# A minibinder against the sulfur transfer protein SufU

The binder covered a surface of helices and adjoining loops, mixing hydrophobic side chains with polar and charged ones. That surface belonged to SufU, an Fe-S cluster assembly sulfur transfer protein from Microbacteriaceae.

Target sequence: MSHELDDLYQQLILEHSRRPMGKGELDAPEGSITASHHEYNPSCGDELTLSIAANPETGELTDLKWEGQGCSISMASASILSQLFKEEGGFTLEEAETRIAAFREMIQSRGTIEPDEDLLGDAVALRGVSQFVMRVKCAMLGWVALEADLRHVRAALVRE

Starting binder, 79 residues: QRPYLSRPYSRLSPEEKRRARAEGERLLREYARKNGINIDPEKGYQLPAELVHEILDNVKDPLNRAALIWLFYYPPEEQ

Predicted complex (target, then binder):
Amino acid sequence: MSHELDDLYQQLILEHSRRPMGKGELDAPEGSITASHHEYNPSCGDELTLSIAANPETGELTDLKWEGQGCSISMASASILSQLFKEEGGFTLEEAETRIAAFREMIQSRGTIEPDEDLLGDAVALRGVSQFVMRVKCAMLGWVALEADLRHVRAALVRE
Amino acid sequence: QRPYLSRPYSRLSPEEKRRARAEGERLLREYARKNGINIDPEKGYQLPAELVHEILDNVKDPLNRAALIWLFYYPPEEQ
Repeated sequence: MSHELDDLYQQLILEHSRRPMGKGELDAPEGSITASHHEYNPSCGDELTLSIAANPETGELTDLKWEGQGCSISMASASILSQLFKEEGGFTLEEAETRIAAFREMIQSRGTIEPDEDLLGDAVALRGVSQFVMRVKCAMLGWVALEADLRHVRAALVRE
Repeated sequence: QRPYLSRPYSRLSPEEKRRARAEGERLLREYARKNGINIDPEKGYQLPAELVHEILDNVKDPLNRAALIWLFYYPPEEQ
């Protein structure tokens, strides 16, 4: 069973890196809280900027877009994050934070954590990356950028 | 002869994984030489996504594709 999943995961990573979801310009309705954060991996030169738009009253995310360049892993991971956002119809701040925490736990586990597919969807395909210290950083770029953006949105909601 | 390249990666022995990696490296170097591409071994085989797709689009042999895909996505096997 697990051996057959290896081929599926390779295919998902290739497809997402070839035709990335969510790559483009943010669609932020007037009045939205917006946040943008650039992440850069100096070891390999991978970089991306991830932007979000949030409802100014609730902080619920209404759009998530990114631009970047890098290896197949970093591009596929950002694309899979965008796919998850789209499939869920957006995220509350808590839903986004919960998913970031679950992904970080999986990717830092060296393959020892059984990931929650309900939380992570196709992101479980990146579980094997946890065995490569250098690729862990690539896989995390978009998720770390989102995490920084969420802190900005939370701060904005507290302000008047 | 490369029958190990037709099996799932997880079913390969450590020695077969080392052979598969060596074959992927050979294929990548040959592609890079023919196309004037500079590959830096010290940065590993973490190539830009666009370059990976260009290479795989131009390599049609399923066994060569498997070796290259595995080179791009799996760690070197411990000795």

No experiment stands behind these structures or binding outcomes; all are computed predictions.

## The loop at binder position 45

Step 1. Under Tyr45→Glu, the predicted interface became far weaker. The tyrosine had only grazed target Arg135, and the variant could not be placed reliably. Glutamate might have paired with that arginine, so the contacts did not explain the loss.

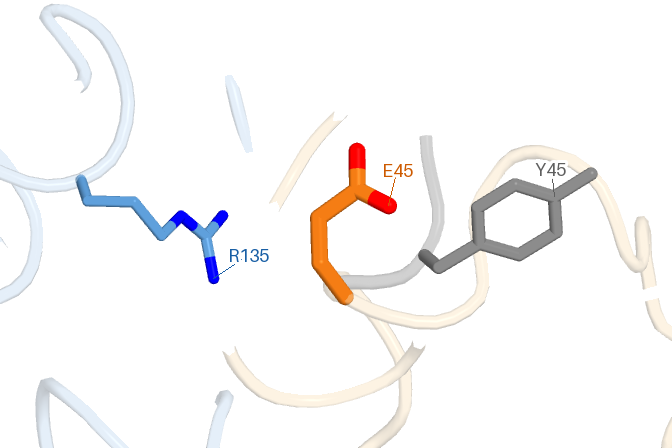
Tyr45→Glu beside target Arg135, with the old side chain gray, the new one orange and target residues blue. Here and below, any dashes link polar atoms that lie close in one sampled model; the discussion ignores those that don't recur across predictions.

Step 2. With Tyr45→Met, the modelled binder appeared to bind far less tightly, again without a dependable placement. Since both charged and hydrophobic flexible chains had failed, the ring may have helped shape this loop.

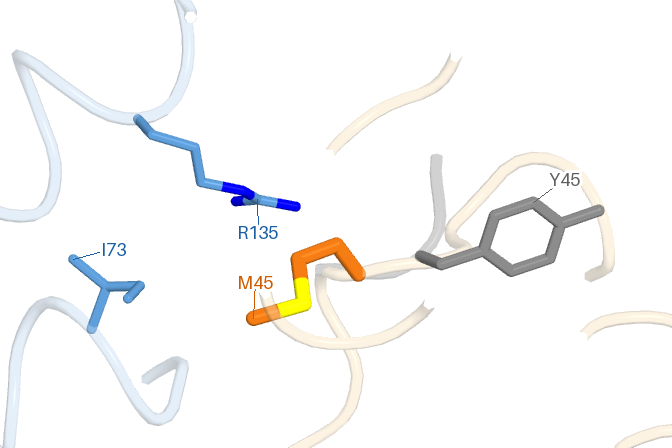
Tyr45→Met near target Ile73 and Arg135.

## The binder's second and third helices

Step 3. With Ser10→Tyr/Trp70→Leu/Tyr73→Asp, the predicted association seemed to deteriorate sharply, leaving no credible complex. Binder Ser10, in a loop, had hydrogen-bonded to target His3 and Asp6. In the third helix, Trp70 had brushed target Gln10, while Tyr73 had rested against target Ile13 and Ile73. Burying a charge beside those isoleucines was plausibly costly, but no edit was isolated.

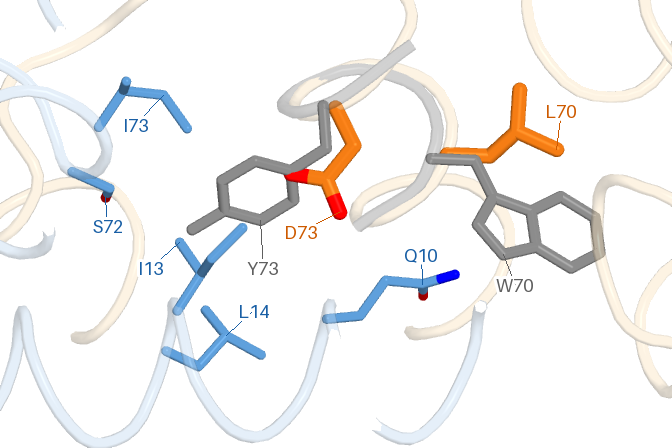
Tyr73→Asp and Trp70→Leu, overlaid on the earlier pose, near target Gln10, Ile13 and Ile73.

Step 4. Computed for Ala49→Ile/Trp70→Tyr/Phe72→Gln: much weaker binding, with no trustworthy placement. Binder Ala49, in the second helix, had sat against target Ser72 and shared a backbone hydrogen bond with target Gly70. The backbone of binder Phe72 had bonded to target Arg135, whereas Trp70 had made little contact. Isoleucine may have been too bulky where the backbones met, though the other edits could also have been responsible.

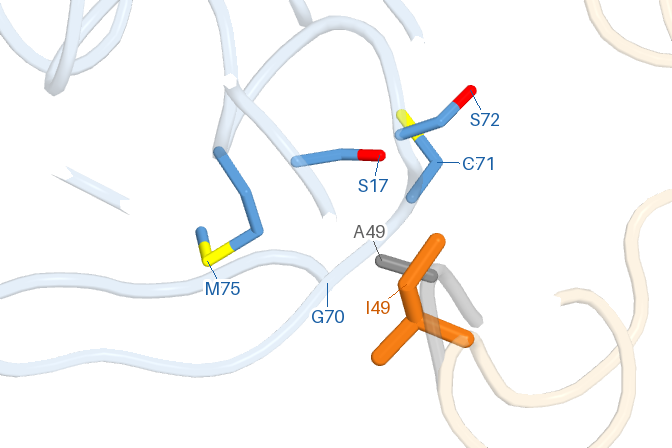
Ala49→Ile near target Gly70, Ser72 and Met75.

Step 5. The Val52→Lys variant was dropped, predicted to bind far worse. This second-helix valine had lightly touched target Leu14 and Ser72, and lysine gave no reliable complex. A long, charged chain probably lacked room or solvation there. The starting sequence remained the working design.

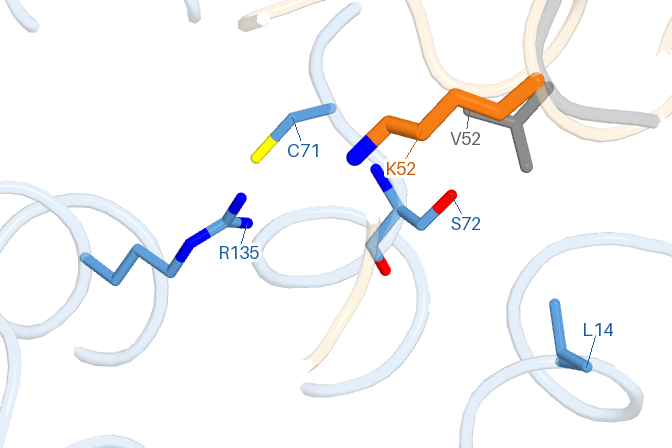
Val52→Lys, overlaid on the earlier pose, near target Leu14 and Ser72.

## The end of the third helix and its adjoining loop

Step 6. Under Pro75→Gly, the computed interface became far stronger, and the variant became the working design. Proline had leaned on target Phe132, whereas glycine only skimmed target Arg135. Elsewhere, the backbones of binder Gly44 and Leu71 gained hydrogen bonds to that arginine. A more flexible loop may have let the binder settle around it.

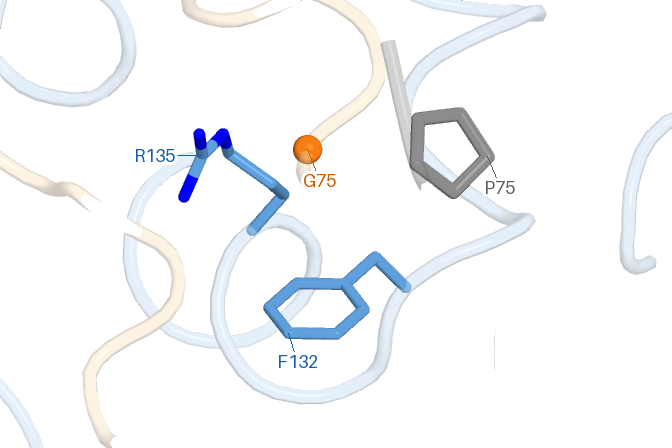
Pro75→Gly beside target Phe132 and Arg135.

Step 7. With Tyr73→Leu, the binder appeared to bind more tightly in the prediction, and the edit was kept. In the working design, tyrosine had contacted target Gln10, Ile13, Gly128 and Val129, hydrogen-bonding to the backbones of target Ala125 and Gly128. Leucine nestled against target Gln10, Ile13 and Ile73, and its backbone bonded to target Arg135.

Binder Trp70 also reached target Phe132, and binder Tyr74 met target Gln10 and Val129, although binder His53 lost its packing against target Ser17. A compact aliphatic chain apparently suited the isoleucine patch.

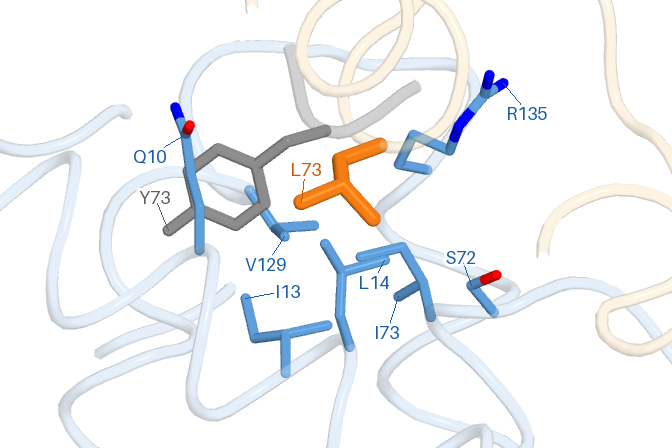
Tyr73→Leu among target Gln10, Ile13, Ile73 and Arg135.

Step 8. With Ile69→Leu/Leu73→Trp/Gly75→Lys, the modelled association seemed to deteriorate severely, and no convincing arrangement emerged. Binder Ile69 had lain against target Gln10 and Leu14, Leu73 had covered the isoleucine patch, and Gly75 had bordered target Arg135. Altered branching, tryptophan's bulk or a positive charge near the arginine could each have contributed.

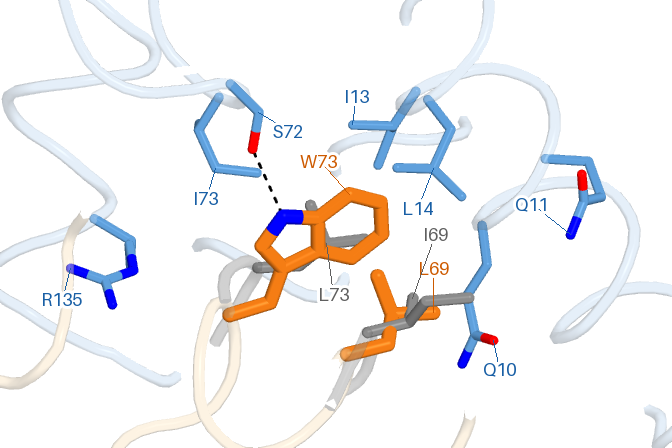
Leu73→Trp and Ile69→Leu near target Gln10, Ile13, Leu14 and Ile73.

Step 9. Computed for Tyr74→Val: far weaker binding. The loop tyrosine had spanned target Gln10, Val129 and Phe132, but valine made only glancing contact with target Leu5, Phe132 and Arg135. Binder Trp70 also lost target Phe132. Valine was probably too short to bridge this surface.

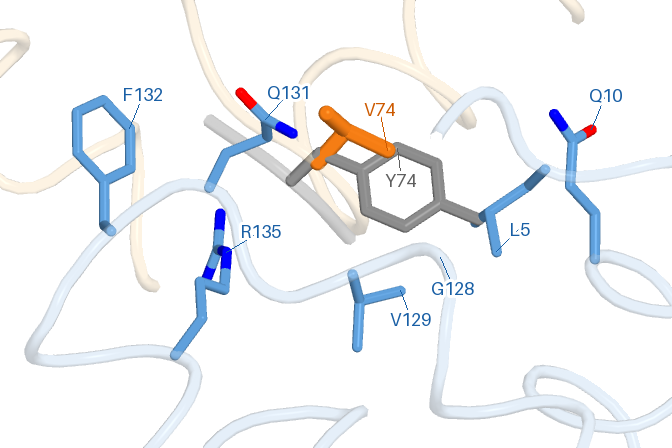
Tyr74→Val near target Leu5, Gln10, Val129 and Phe132.

## The loops around target Arg135 and His3

Step 10. The Tyr45→His/Ala66→Lys/Gly75→Pro variant was a keeper, predicted to bind better. Where tyrosine had merely grazed target Arg135, His45 bonded to it through the backbone and lay against target Met134. In the third helix, Lys66 just reached target His3 and Asp7, where alanine had made no lasting contact. Pro75 covered target Phe132, Met134 and Arg135, well beyond glycine's light touch.

Binder Ser10 and Tyr74 gained hydrogen bonds to target Asp6 and Gln10 respectively, and binder Glu78 met target Val133. Target Arg135 lost its bond to binder Gly44 and its packing with binder Gln46, while binder Trp70 left target Phe132. All three edits entered the working design, with none credited alone. Proline's return suggested that its value might depend on its surroundings.

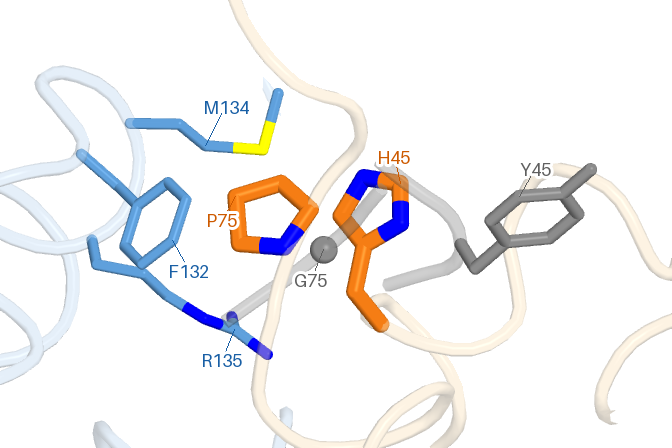
Gly75→Pro and Tyr45→His beside target Phe132, Met134 and Arg135.

Step 11. Under Arg7→Glu, the predicted interface became neither noticeably stronger nor weaker, and the edit was left out. The loop arginine had brushed target His3, and glutamate made no persistent contact, consistent with a peripheral position.

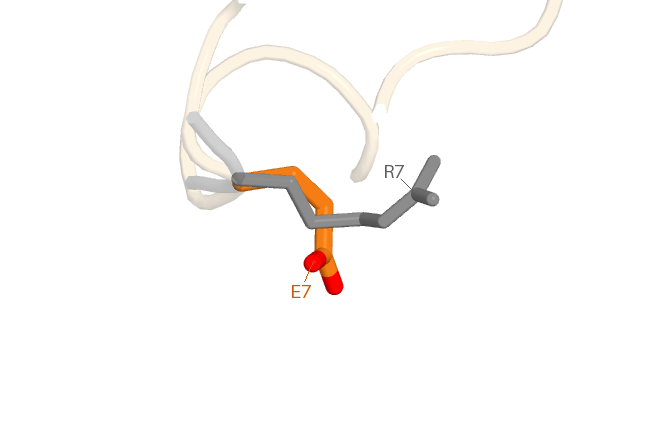
Arg7→Glu, with no target residue near enough to draw.

## The target helix bearing Gln10, Leu14 and Arg18

Step 12. With Leu73→His, the modelled binder appeared to bind less tightly. Leucine, in the working design, had touched target Gln10 and bonded through its backbone to target Arg135. Histidine lost that bond, although it hydrogen-bonded to target Gln10 and contacted Gln10, Ile13 and Leu14. A polar ring may have suited this largely hydrophobic patch less well.

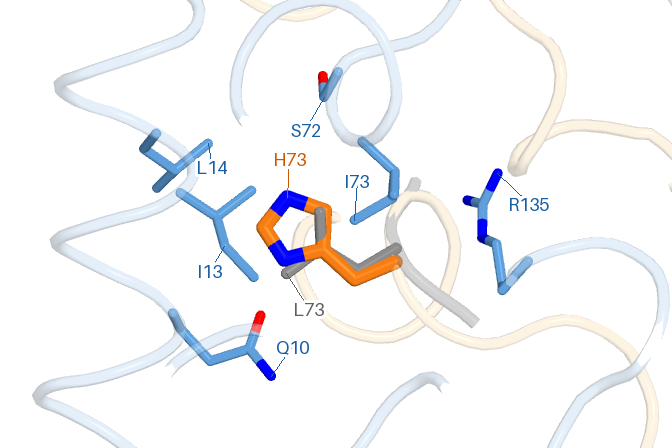
Leu73→His among target Gln10, Ile13, Leu14 and Arg135.

Step 13. With His53→Glu, the computed association seemed to deteriorate. This second-helix histidine had rested on target Leu14 and Arg18, hydrogen-bonding to both backbones and to target Ser17. Glutamate kept only Arg18, forming a salt bridge, and binder Glu78 lost target Val133. The charge pair apparently could not replace the ring's combined packing and hydrogen bonding.

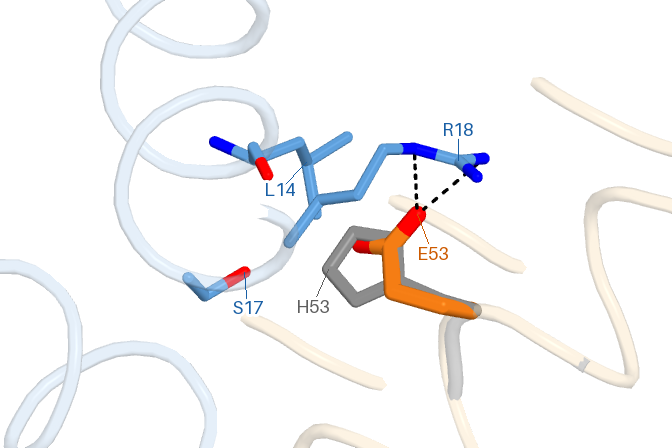
His53→Glu beside target Leu14, Ser17 and Arg18.

Step 14. Computed for Tyr9→His/His45→Val/His53→Glu: much weaker binding. In its loop, binder His9 kept tyrosine's faint contact with target Asp6 but not Phe132. Binder Val45 retained the backbone bond to target Arg135 but lost target Met134, and Glu53 again traded histidine's network for a salt bridge to target Arg18. The loss exceeded that of His53→Glu alone, suggesting a further cost from one or both accompanying edits.

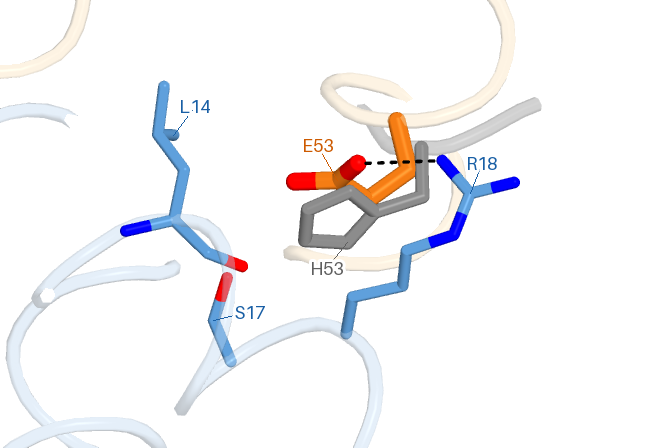
His53→Glu in the combined variant, with target Leu14, Ser17 and Arg18.

## The flanking loops

Step 15. The His45→Ile variant was dropped, predicted to bind worse. Isoleucine gave up target Met134 and the backbone bond to target Arg135, which it only skimmed. Binder Leu73 also lost its bond to that arginine, though binder Tyr74 gained packing against target Gln10. As before, a ring seemed to suit position 45 best.

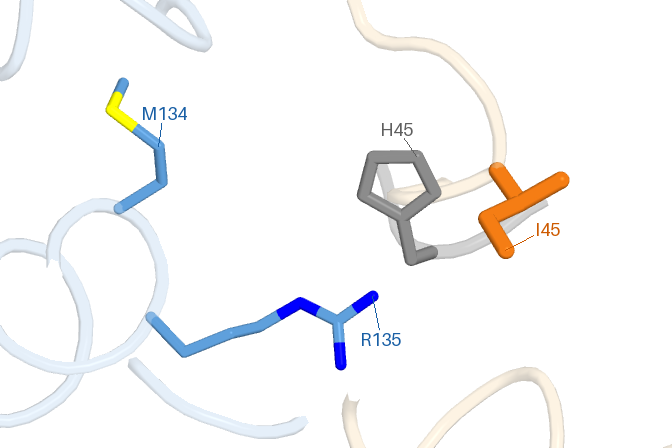
His45→Ile beside target Met134 and Arg135.

Step 16. Under Pro8→Ser, the computed interface stayed about as strong, and proline was retained. Proline had rested on target His3. Serine contacted target His3 and Asp6 and bonded to the His3 backbone, while binder Arg11 also gained packing and a hydrogen bond there. These probably exposed bonds may merely have replaced bonds to water.

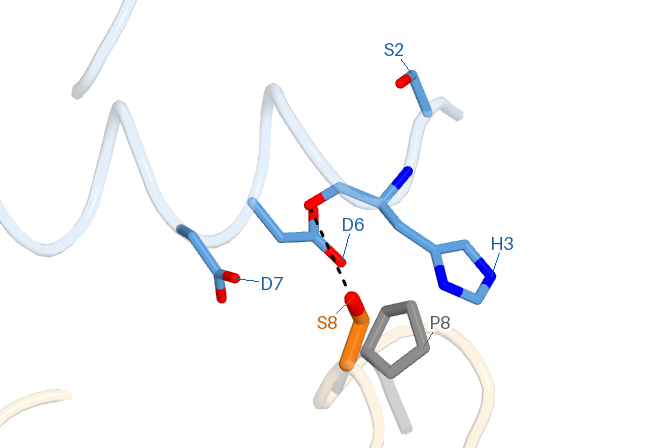
Pro8→Ser near target Ser2, His3, Asp6 and Asp7.

Step 17. With Glu78→Val, the binder appeared to bind about as tightly in the prediction, and the edit was not adopted. Valine lost glutamate's contact with target Val133, while binder Trp70 gained a hydrogen bond to target Gln10. Either the changes offset each other or neither mattered much.

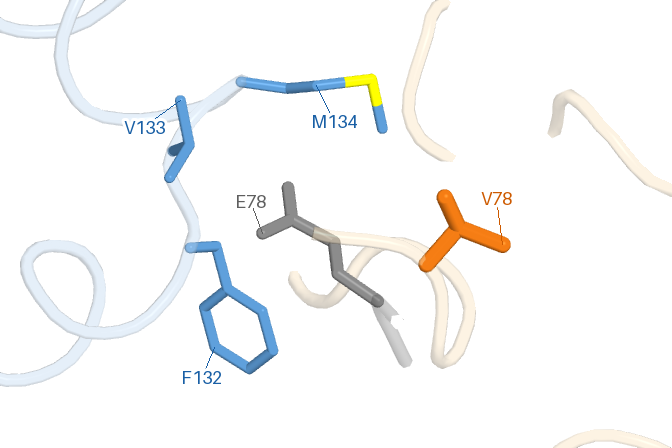
Glu78→Val near target Phe132, Val133 and Met134.

Step 18. With Arg7→Lys/Leu47→Ile/Trp70→Asp, the predicted association seemed to hold, and the working design stood. Binder Lys7 lost arginine's slight contact with target His3. Ile47, like leucine, skirted target Gly70, Cys71 and Ser72, and Asp70 hydrogen-bonded to target Gln10, which tryptophan had only brushed. These lightly engaged positions seemed tolerant, at least in this combination.

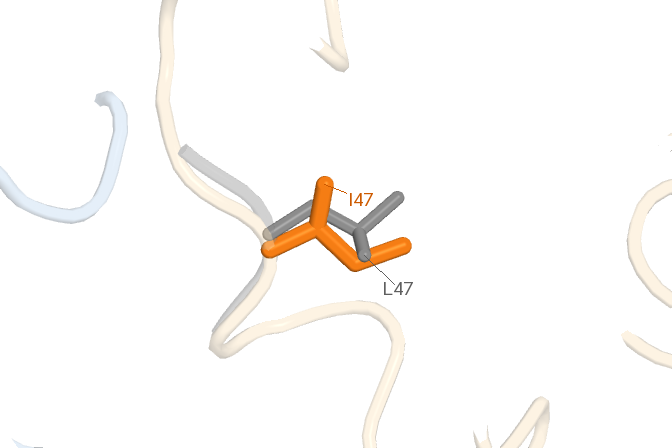
Leu47→Ile, with no target residue close enough to show.

## The whole interface

The best design came from step 10 and was predicted to bind far better than the start, in a confidently modelled complex. It carried Tyr45→His/Ala66→Lys/Tyr73→Leu, with position 75 back at proline.

Final binder: QRPYLSRPYSRLSPEEKRRARAEGERLLREYARKNGINIDPEKGHQLPAELVHEILDNVKDPLNRKALIWLFLYPPEEQ

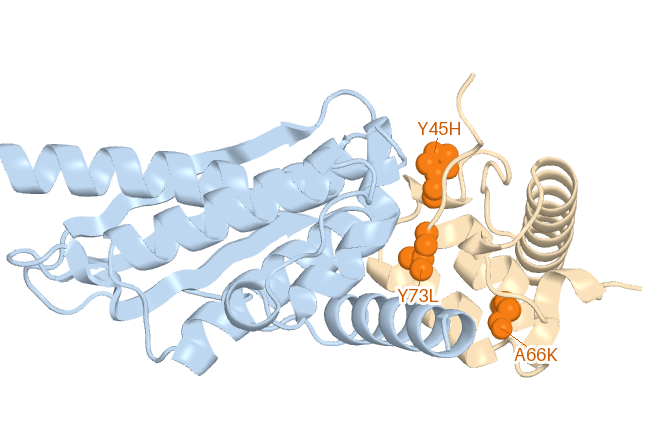
The final complex, with the target pale blue, the binder pale orange and side chains differing from the start as orange spheres.

The predictions favored a binder that held two regions together. Along the target helix from Gln10 to Arg18, they preferred a compact hydrophobic leucine at binder position 73 and a hydrogen-bonding histidine at 53. Binder Leu56 and Ile69 covered target Leu14, while binder Asp57 and Glu50 formed salt bridges with target Arg18 and Lys23 respectively, though none of these was tested alone.

Around target Phe132, Met134 and Arg135, the predictions favored a ring at binder position 45, a long aromatic side chain at 74, and backbone hydrogen bonds to the arginine from 45, 72 and 73. Glycine or proline served at 75, depending on context.

They argued against glutamate, methionine or isoleucine at binder position 45, lysine at 52, glutamate at 53, histidine at 73 and valine at 74. Combined edits also cast doubt on bulk at 49 and on charge or great bulk at 73. Extra polar contacts near target His3 brought no predicted gain.